# Refining a minibinder against endoribonuclease YbeY

We begin with an 83-residue minibinder that rests its strands and one helix against our target, the endoribonuclease YbeY from Clostridia. All the structures and binding outcomes here are computed, not measured.

The target: MFFHNLKIEGEGKVNYKKIARAVYKELKQKAKLKAEVVLVNEEEIKKLNAENRNVDKVTDVLSFPALDGIRNKILDPKDYPYELDGDRLFVGSVALCLEQAKRQADELGHSTEREYVYLVIHGLLHLFGFDHMTDEDKKEMRSHEKSILKRLKIEEEE

The starting design: MPLVAVAAKDIKIAEAIARAIGGEVPPPEELPLAKPIRFSLARNGKGELVLITVYFFVEPDDELRKKARQTVKQLIEELKREQ

The predicted pose of the binder on its target:
Amino acid sequence: MFFHNLKIEGEGKVNYKKIARAVYKELKQKAKLKAEVVLVNEEEIKKLNAENRNVDKVTDVLSFPALDGIRNKILDPKDYPYELDGDRLFVGSVALCLEQAKRQADELGHSTEREYVYLVIHGLLHLFGFDHMTDEDKKEMRSHEKSILKRLKIEEEE
Amino acid sequence: MPLVAVAAKDIKIAEAIARAIGGEVPPPEELPLAKPIRFSLARNGKGELVLITVYFFVEPDDELRKKARQTVKQLIEELKREQ
């Protein structure tokens, strides 16, 4: 009865259920929520980045929020009736380029799985209104990223 | 009267949304004066990636927002059936 969650409709071999649960718990959400993760190739993500305002400058992930001004809010679906998708409040989409993520992981000496999970977390936090425009905002967002990775028992890299 | 501007890669899609919600497809030079409020990412029946962006020049009320979402959702379903 009280097991509302974030559902990620996502492509590929990423454990979205585990990631969604960690993000949902970290951000203390209570409502039935939905997000999408779309896998794109390098040409597609470069085109998306070139044609649209980019919320971040990482070329391996882009975020497309559905809601404005929700940073640090516990979402209530009655405040956003126009974004309900069935019984779930839609928070947005993340475009992820696994090919670019794998290349970046290899270049940095990181495990590929750790990099994929990090990029999904990063993209989801953008959907929830976090950014890195100021040093304080960057610190806040990074703190959530580290905490979520710890919940997932994934080693942090500095 | 709220001015709703729609940008999409396919001009016919932008025009369809604009028509459905009583808005317009703006000339490119006017787009910087509006704020993108809603993004929808989808693939059409040919597998091509489409980004649908809805702009408002004034803050929309709940009814206008709901109509825009309904129209975008319908167009996304039509896009998925394209060949």
């Amino acid at each position: 009865m009280f097991f509302h969650n974030l559902k990620i409709e996502g492509e590929g071999k990423v454990n979205y259920k585990k990631i969604a649960r960690a993000v949902y718990k970290e951000l203390k959400q209570k409502a039935k929520l939905k997000a999408e993760v779309v896998l794109v190739n390098e040409e597609e993500i470069k085109k998306l980045n070139a044609e649209n305002r980019n919320v971040d400058k990482v070329t391996d992930v882009l975020s497309f929020p559905a809601l404005d001004g929700i940073r640090n809010k516990i979402l209530d679906p009655k405040d956003y009736p126009y974004e309900l998708d069935g019984d779930r409040l839609f928070v947005g989409s993340v475009a992820l380029c696994l090919e670019q993520a794998k290349r970046q992981a290899d270049e940095l000496g990181h495990s590929t799985e750790r990099e994929y999970v990090y990029l999904v977390i990063h993209g989801l936090l953008h959907l929830f209104g976090f950014d890195h425009m100021t040093d304080e905002d960057k610190k806040e967002m990074r703190s959530h990223e580290k905490s979520i990775l710890k919940r997932l028992k994934i080693e942090e890299e500095e | 009267m709220p001015l709703v501007a729609v940008a999409a890669k396919d001009i016919k899609i932008a025009e369809a949304i604009a028509r459905a919600i009583g808005g317009e497809v703006p000339p490119p030079e006017e787009l910087p004066l509006a704020k993108p409020i809603r993004f929808s990412l989808a693939r059409n029946g040919k597998g091509e990636l489409v980004l649908i962006t809805v702009y408002f020049f004034v803050e929309p009320d709940d009814e206008l927002r709901k109509k825009a979402r309904q129209t975008v959702k319908q167009l996304i379903e039509e896009l998925k059936r394209e060949q």

From the binder's third and fourth strands, Phe39, Leu41, Leu49 and Leu51 cover a largely hydrophobic patch around the target's Val38, Leu48 and Phe64. Beside them, binder Arg43 forms a salt bridge with target Glu44. The binder's second helix meets a target loop: Arg65 lies against the loop's Tyr82, while Arg69 and Lys73 pair with its Glu83 and Asp85. Binder Arg38 also reaches Glu83.

## 1. L51A + T71I

With L51A + T71I, predicted binding goes down. In the parent, our best design so far, Leu51 sits against target Leu48, Asn52 and Phe64, while Thr71 makes no lasting contact. The mutant cannot be placed reliably on the target. Alanine probably leaves a gap in that packing, though either replacement could contribute. We keep the parent.

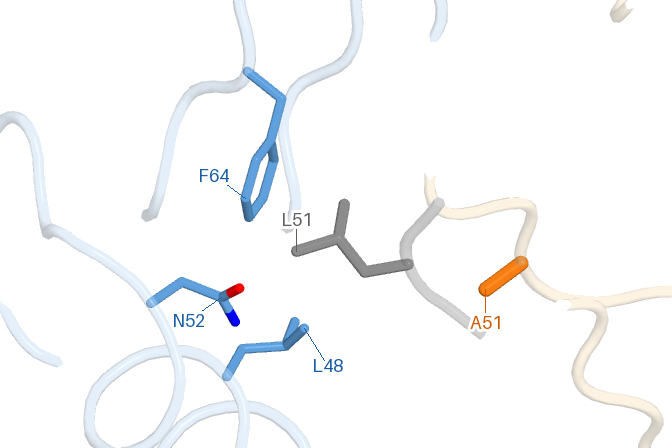
L51A laid onto the parent's pose, with the old side chain gray, the new one orange, and target Leu48, Asn52 and Phe64 blue. These views use one predicted model apiece and draw its polar contacts as dashes; only those that persist from model to model count as bonds in the text.

## 2. P36Q + F39L + R69L

The P36Q + F39L + R69L mutant, set against the parent, is predicted to be a far weaker binder. Its pose is uncertain, so consider what it gives up. Binder Pro36 has no steady partner, but Phe39 touches target Phe64, and Arg69 both pairs with target Glu83 and hydrogen-bonds to the backbone of Tyr82 and Leu84. Leucine can supply neither kind of polar interaction, which may explain much of the loss.

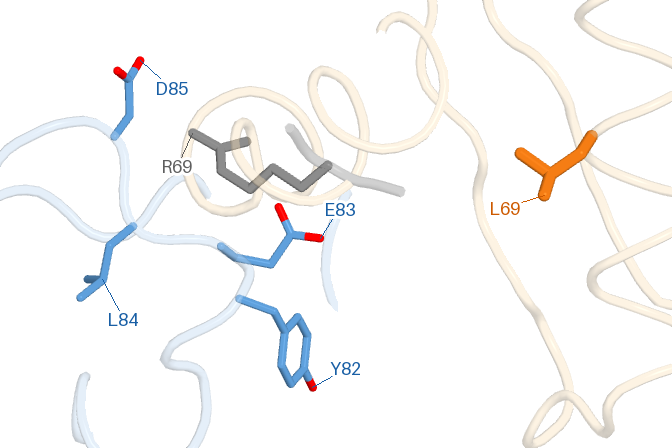
R69L laid onto the parent's pose, beside target Tyr82, Glu83, Leu84 and Asp85.

## 3. P36Y + R43Y + R69M

P36Y + R43Y + R69M leaves us a far weaker binder in the prediction, with no dependable pose. Two binder arginines go at once: Arg43, which holds target Glu44 and the backbone of Leu39, and Arg69, which holds the Glu83 loop. Neutral side chains cannot replace their salt bridges, a likely cost. The parent stays.

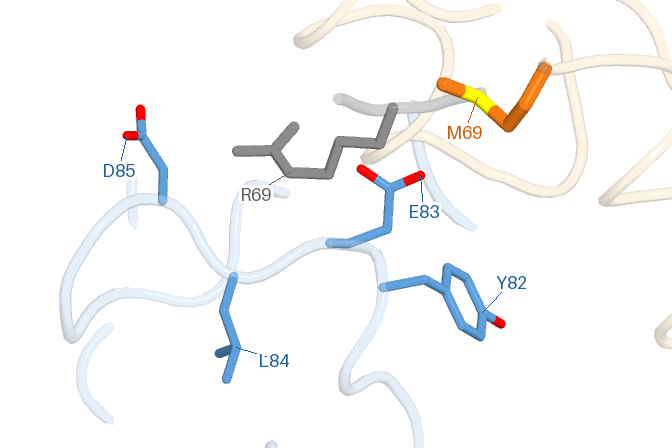
R69M laid onto the parent's pose, beside the target stretch from Tyr82 to Asp85.

## 4. S40Y + K66I

Adding S40Y + K66I should make binding tighter. Binder Ser40 has no steady contact, whereas Tyr40 lies against target Glu83 and hydrogen-bonds to it. Binder Lys66 only grazes target Tyr82, whereas Ile66 settles against both Pro81 and Tyr82, rings that suit a nonpolar side chain. Binder Asp62 also reaches Pro81, although Arg38 loses its salt bridge to Glu83 and Arg69 its packing there. Either replacement may be helping, and both go into the new parent.

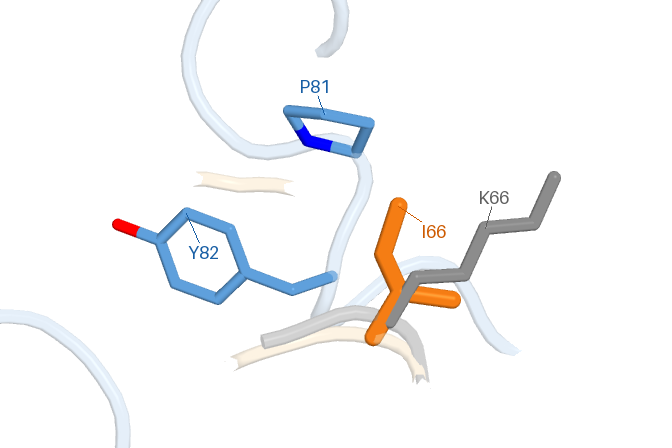
K66I with target Pro81 and Tyr82.

## 5. K35E + I37R + Q74E

Our comment on K35E + I37R + Q74E is that it seems not to matter for predicted binding. None of these binder positions holds on to the target before or after, which is probably why the altered charges are tolerated. We leave them behind.

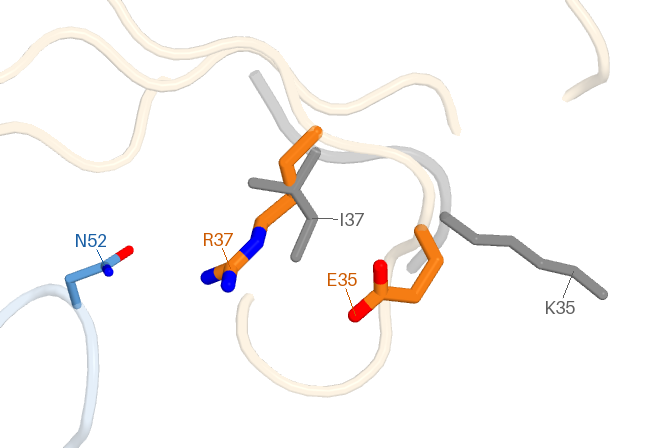
I37R and K35E with target Asn52.

## 6. I66K + R69E

What happens with I66K + R69E is that computed binding drops sharply. The mutant has no trustworthy pose. It removes the isoleucine that rests on target Pro81 and Tyr82, and puts a negative charge where binder Arg69 pairs with target Glu83. Lost packing and charge repulsion are both plausible, and we keep the parent.

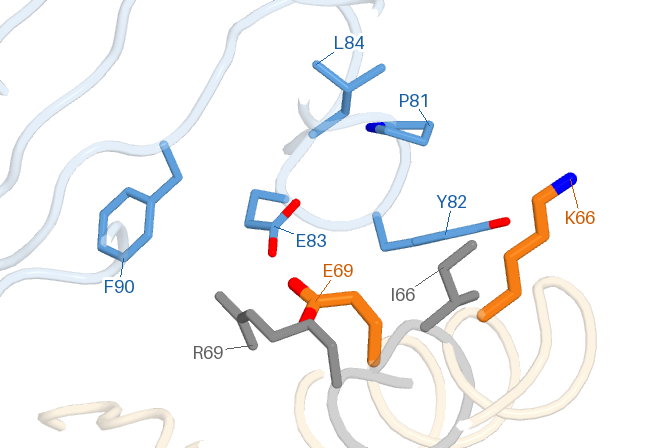
R69E and I66K with target Pro81, Tyr82, Glu83, Leu84 and Phe90.

## 7. L51I + R65K

Set against the parent, L51I + R65K is modelled as a weaker binder, and its placement is unsure. Both replacements are conservative, so shape may matter. Isoleucine branches earlier than binder Leu51, which fits against target Leu48 and Phe64, and lysine lacks the flat guanidinium group that binder Arg65 can offer target Tyr82. Neither is kept.

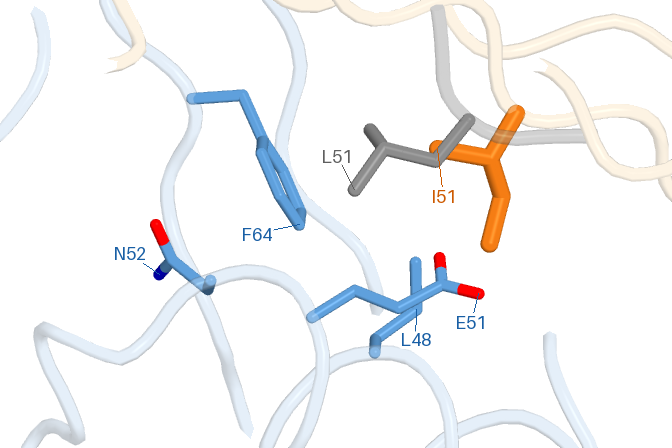
L51I with target Leu48, Glu51, Asn52 and Phe64.

## 8. K9R + R43E + R65Y

K9R + R43E + R65Y leaves the design a much weaker predicted binder, without a reliable pose. Binder position 9 stays positive, where the parent faces target Lys47, and position 65 offers target Tyr82 a different partner. The clearest suspect is R43E, which puts an acid in place of target Glu44's salt-bridge partner, but we cannot isolate it. The parent stands.

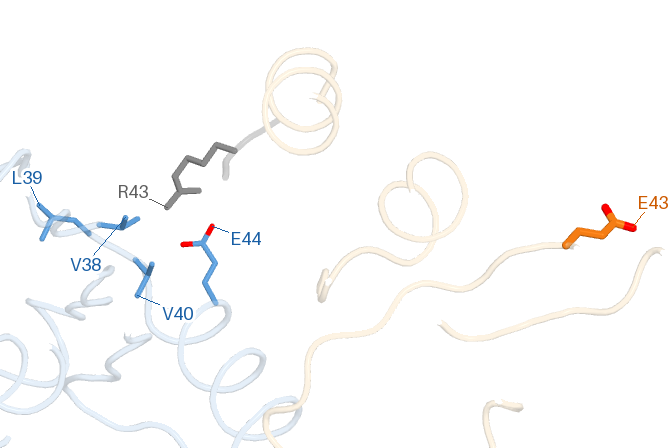
R43E laid onto the parent's pose, beside target Val38, Leu39, Val40 and Glu44.

## 9. E29A + I76K

Adding E29A + I76K should make binding no different. Binder position 29 stays out of contact, and the new Lys76 only brushes target Glu36. Binder Arg43 picks up a salt bridge to target Glu11 with no evident net benefit, so the parent is unchanged.

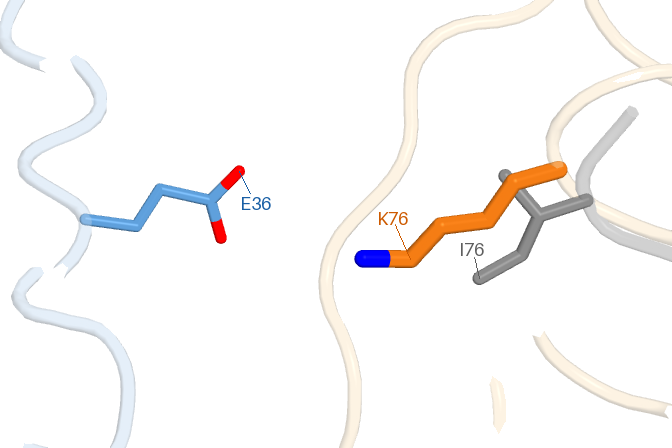
I76K with target Glu36.

## 10. R38K + R65Y

As for R38K + R65Y, it seems to hurt predicted binding. Like the parent's Arg38, Lys38 pairs with target Asp68 and hydrogen-bonds to the backbone of Ala66, but it loses the packing against Ala66. Binder Tyr65 still meets target Tyr82. Elsewhere, binder Tyr40 loses its hydrogen bond to target Glu83 and binder Asp62 leaves target Pro81. Those losses may outweigh the packing that binder Arg69 regains on Glu83. We keep the parent.

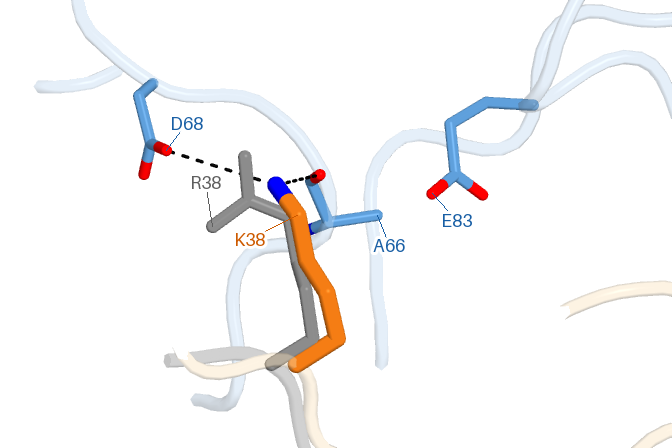
R38K with target Ala66, Asp68 and Glu83.

## 11. Y55F + D62N

With Y55F + D62N, modelled binding stays put. Binder position 55 has no steady contact either way. Binder Asn62 keeps target Tyr82 but lets go of Pro81, while binder Arg69 gains packing against target Glu83. The charge at position 62 appears dispensable, and the parent carries on.

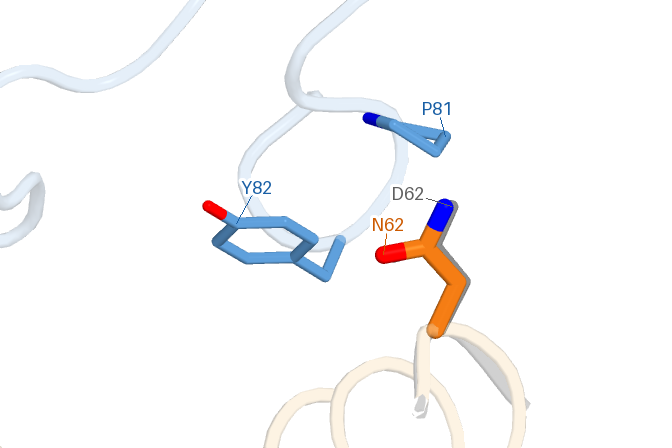
D62N with target Pro81 and Tyr82.

## 12. P36E + F39Q

The P36E + F39Q mutant, compared with the parent, is expected to be a stronger binder. Binder Gln39 lies against target Phe64 as phenylalanine does, and binder Arg69 adds packing on target Glu83. Yet the binder's new Glu36 sits near the like charge of target Asp68, so the contacts do not readily explain the gain. This becomes the parent.

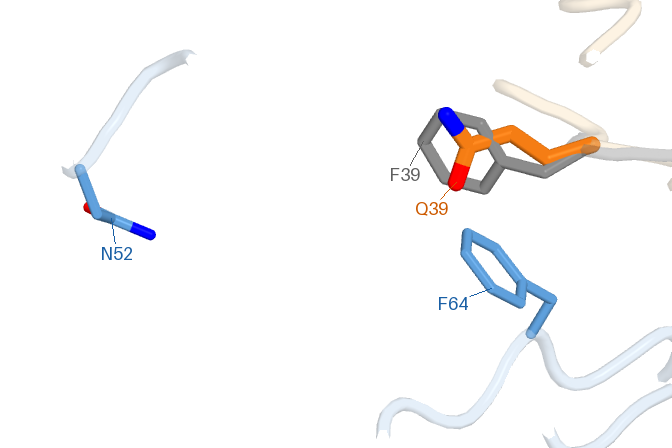
F39Q with target Asn52 and Phe64.

## 13. A5M + A14G + E24S

A5M + A14G + E24S leaves us a far stronger predicted binder. None of these positions makes steady contact with the target, before or after. Instead, binder Lys9 gains a salt bridge with target Glu51, and binder Ile11 settles onto target Lys47 and Leu48. The replacements may shift the binder's first strand and the following loop toward that target helix, though we cannot say which is responsible. All three go forward.

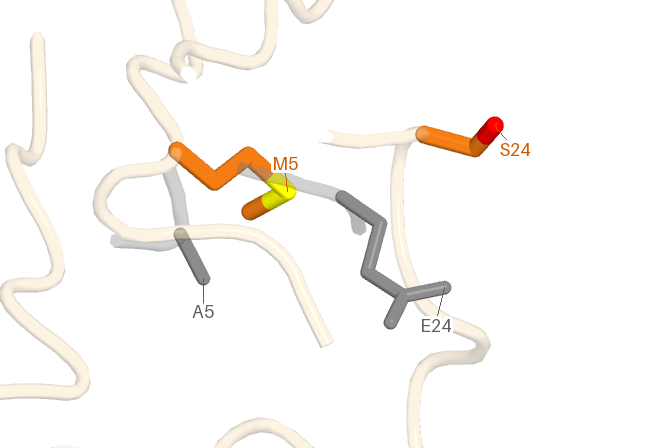
A5M and E24S, with no target residue near enough to be drawn.

## 14. I11R + R65F + R69N

Adding I11R + R65F + R69N should make binding much weaker. Binder Arg11 loses isoleucine's hold on target Lys47 and Leu48, and neighboring Lys12 loses its backbone hydrogen bond to Lys47. Binder Phe65 still meets target Tyr82. Binder Asn69 hydrogen-bonds to target Glu83 and the Tyr82 backbone, but the salt bridge is gone, as is binder Tyr40's packing on target Glu83 and Phe90. Two regions appear to loosen together, and we keep the parent.

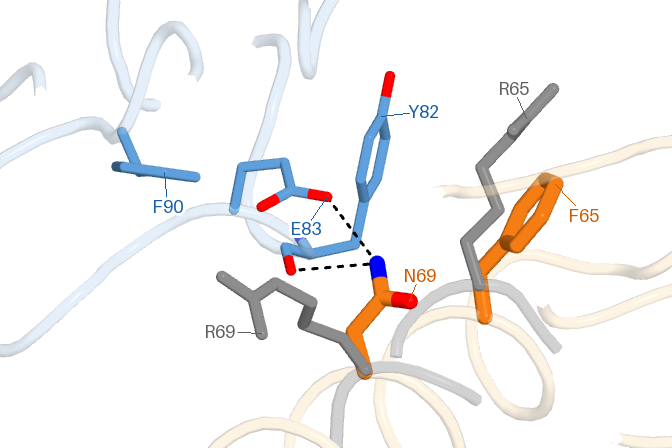
R69N and R65F with target Tyr82, Glu83 and Phe90.

## 15. K12A + Q39L

Our comment on K12A + Q39L is that it seems to hurt predicted binding badly, leaving the pose unresolved. Binder Lys12 bonds to target Lys47 through its backbone, which alanine also has, and leucine could in principle take over binder Gln39's contact with target Phe64. The contacts therefore offer no clear explanation. Leu39 also appears in mutant 2, so its shape may fit poorly, but it is never tested alone. Neither replacement is kept.

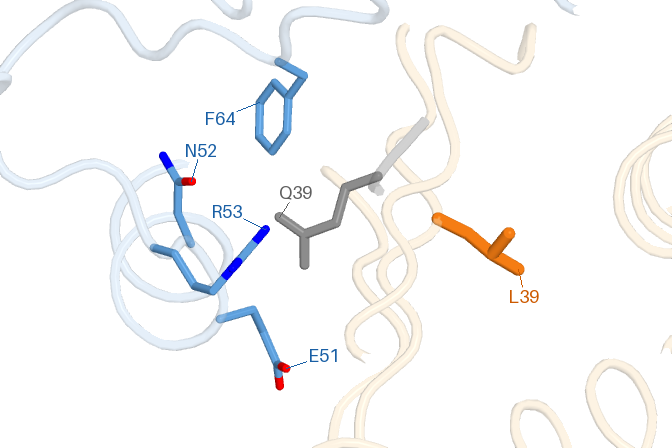
Q39L laid onto the parent's pose, beside target Glu51, Asn52, Arg53 and Phe64.

## What this target wants

The best design is mutant 13, which carries A5M + A14G + E24S + P36E + F39Q + S40Y + K66I. It is predicted to bind far better than the start, with a confidently modelled interface.

Its sequence: MPLVMVAAKDIKIGEAIARAIGGSVPPPEELPLAKEIRQYLARNGKGELVLITVYFFVEPDDELRIKARQTVKQLIEELKREQ

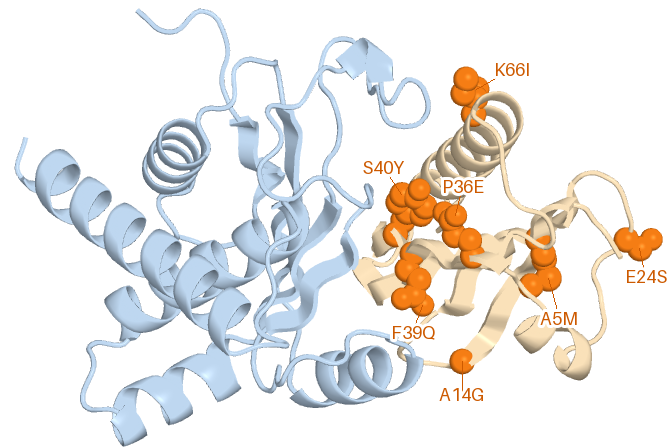
The whole final complex, with the target pale blue, the binder pale orange, and side chains that differ from the start as orange spheres.

The predictions favor a hydrophobic center, with binder Leu41, Leu49 and Leu51 covering the patch around target Leu48 and Phe64, and binder Gln39 alongside. Around it they favor positive side chains facing the target's acids: binder Lys9 with Glu51, Arg38 with Asp68, Arg43 with Glu11 or Glu44, and Arg69 with Glu83.

They also favor close packing on both flanks. Binder Tyr40 covers target Glu83 and Phe90, binder Arg65 and Ile66 rest on target Tyr82, and binder Ile11 meets the target helix at Lys47 and Leu48. That last contact arrives with replacements outside the interface, so such positions deserve attention too.

Since replacements always come in groups here, the cautions are inferences. The predictions disfavor neutral or acidic residues at binder positions 43 and 69, a smaller or beta-branched residue at 51, and replacing Arg65, and possibly also leucine at 39 or arginine at 11.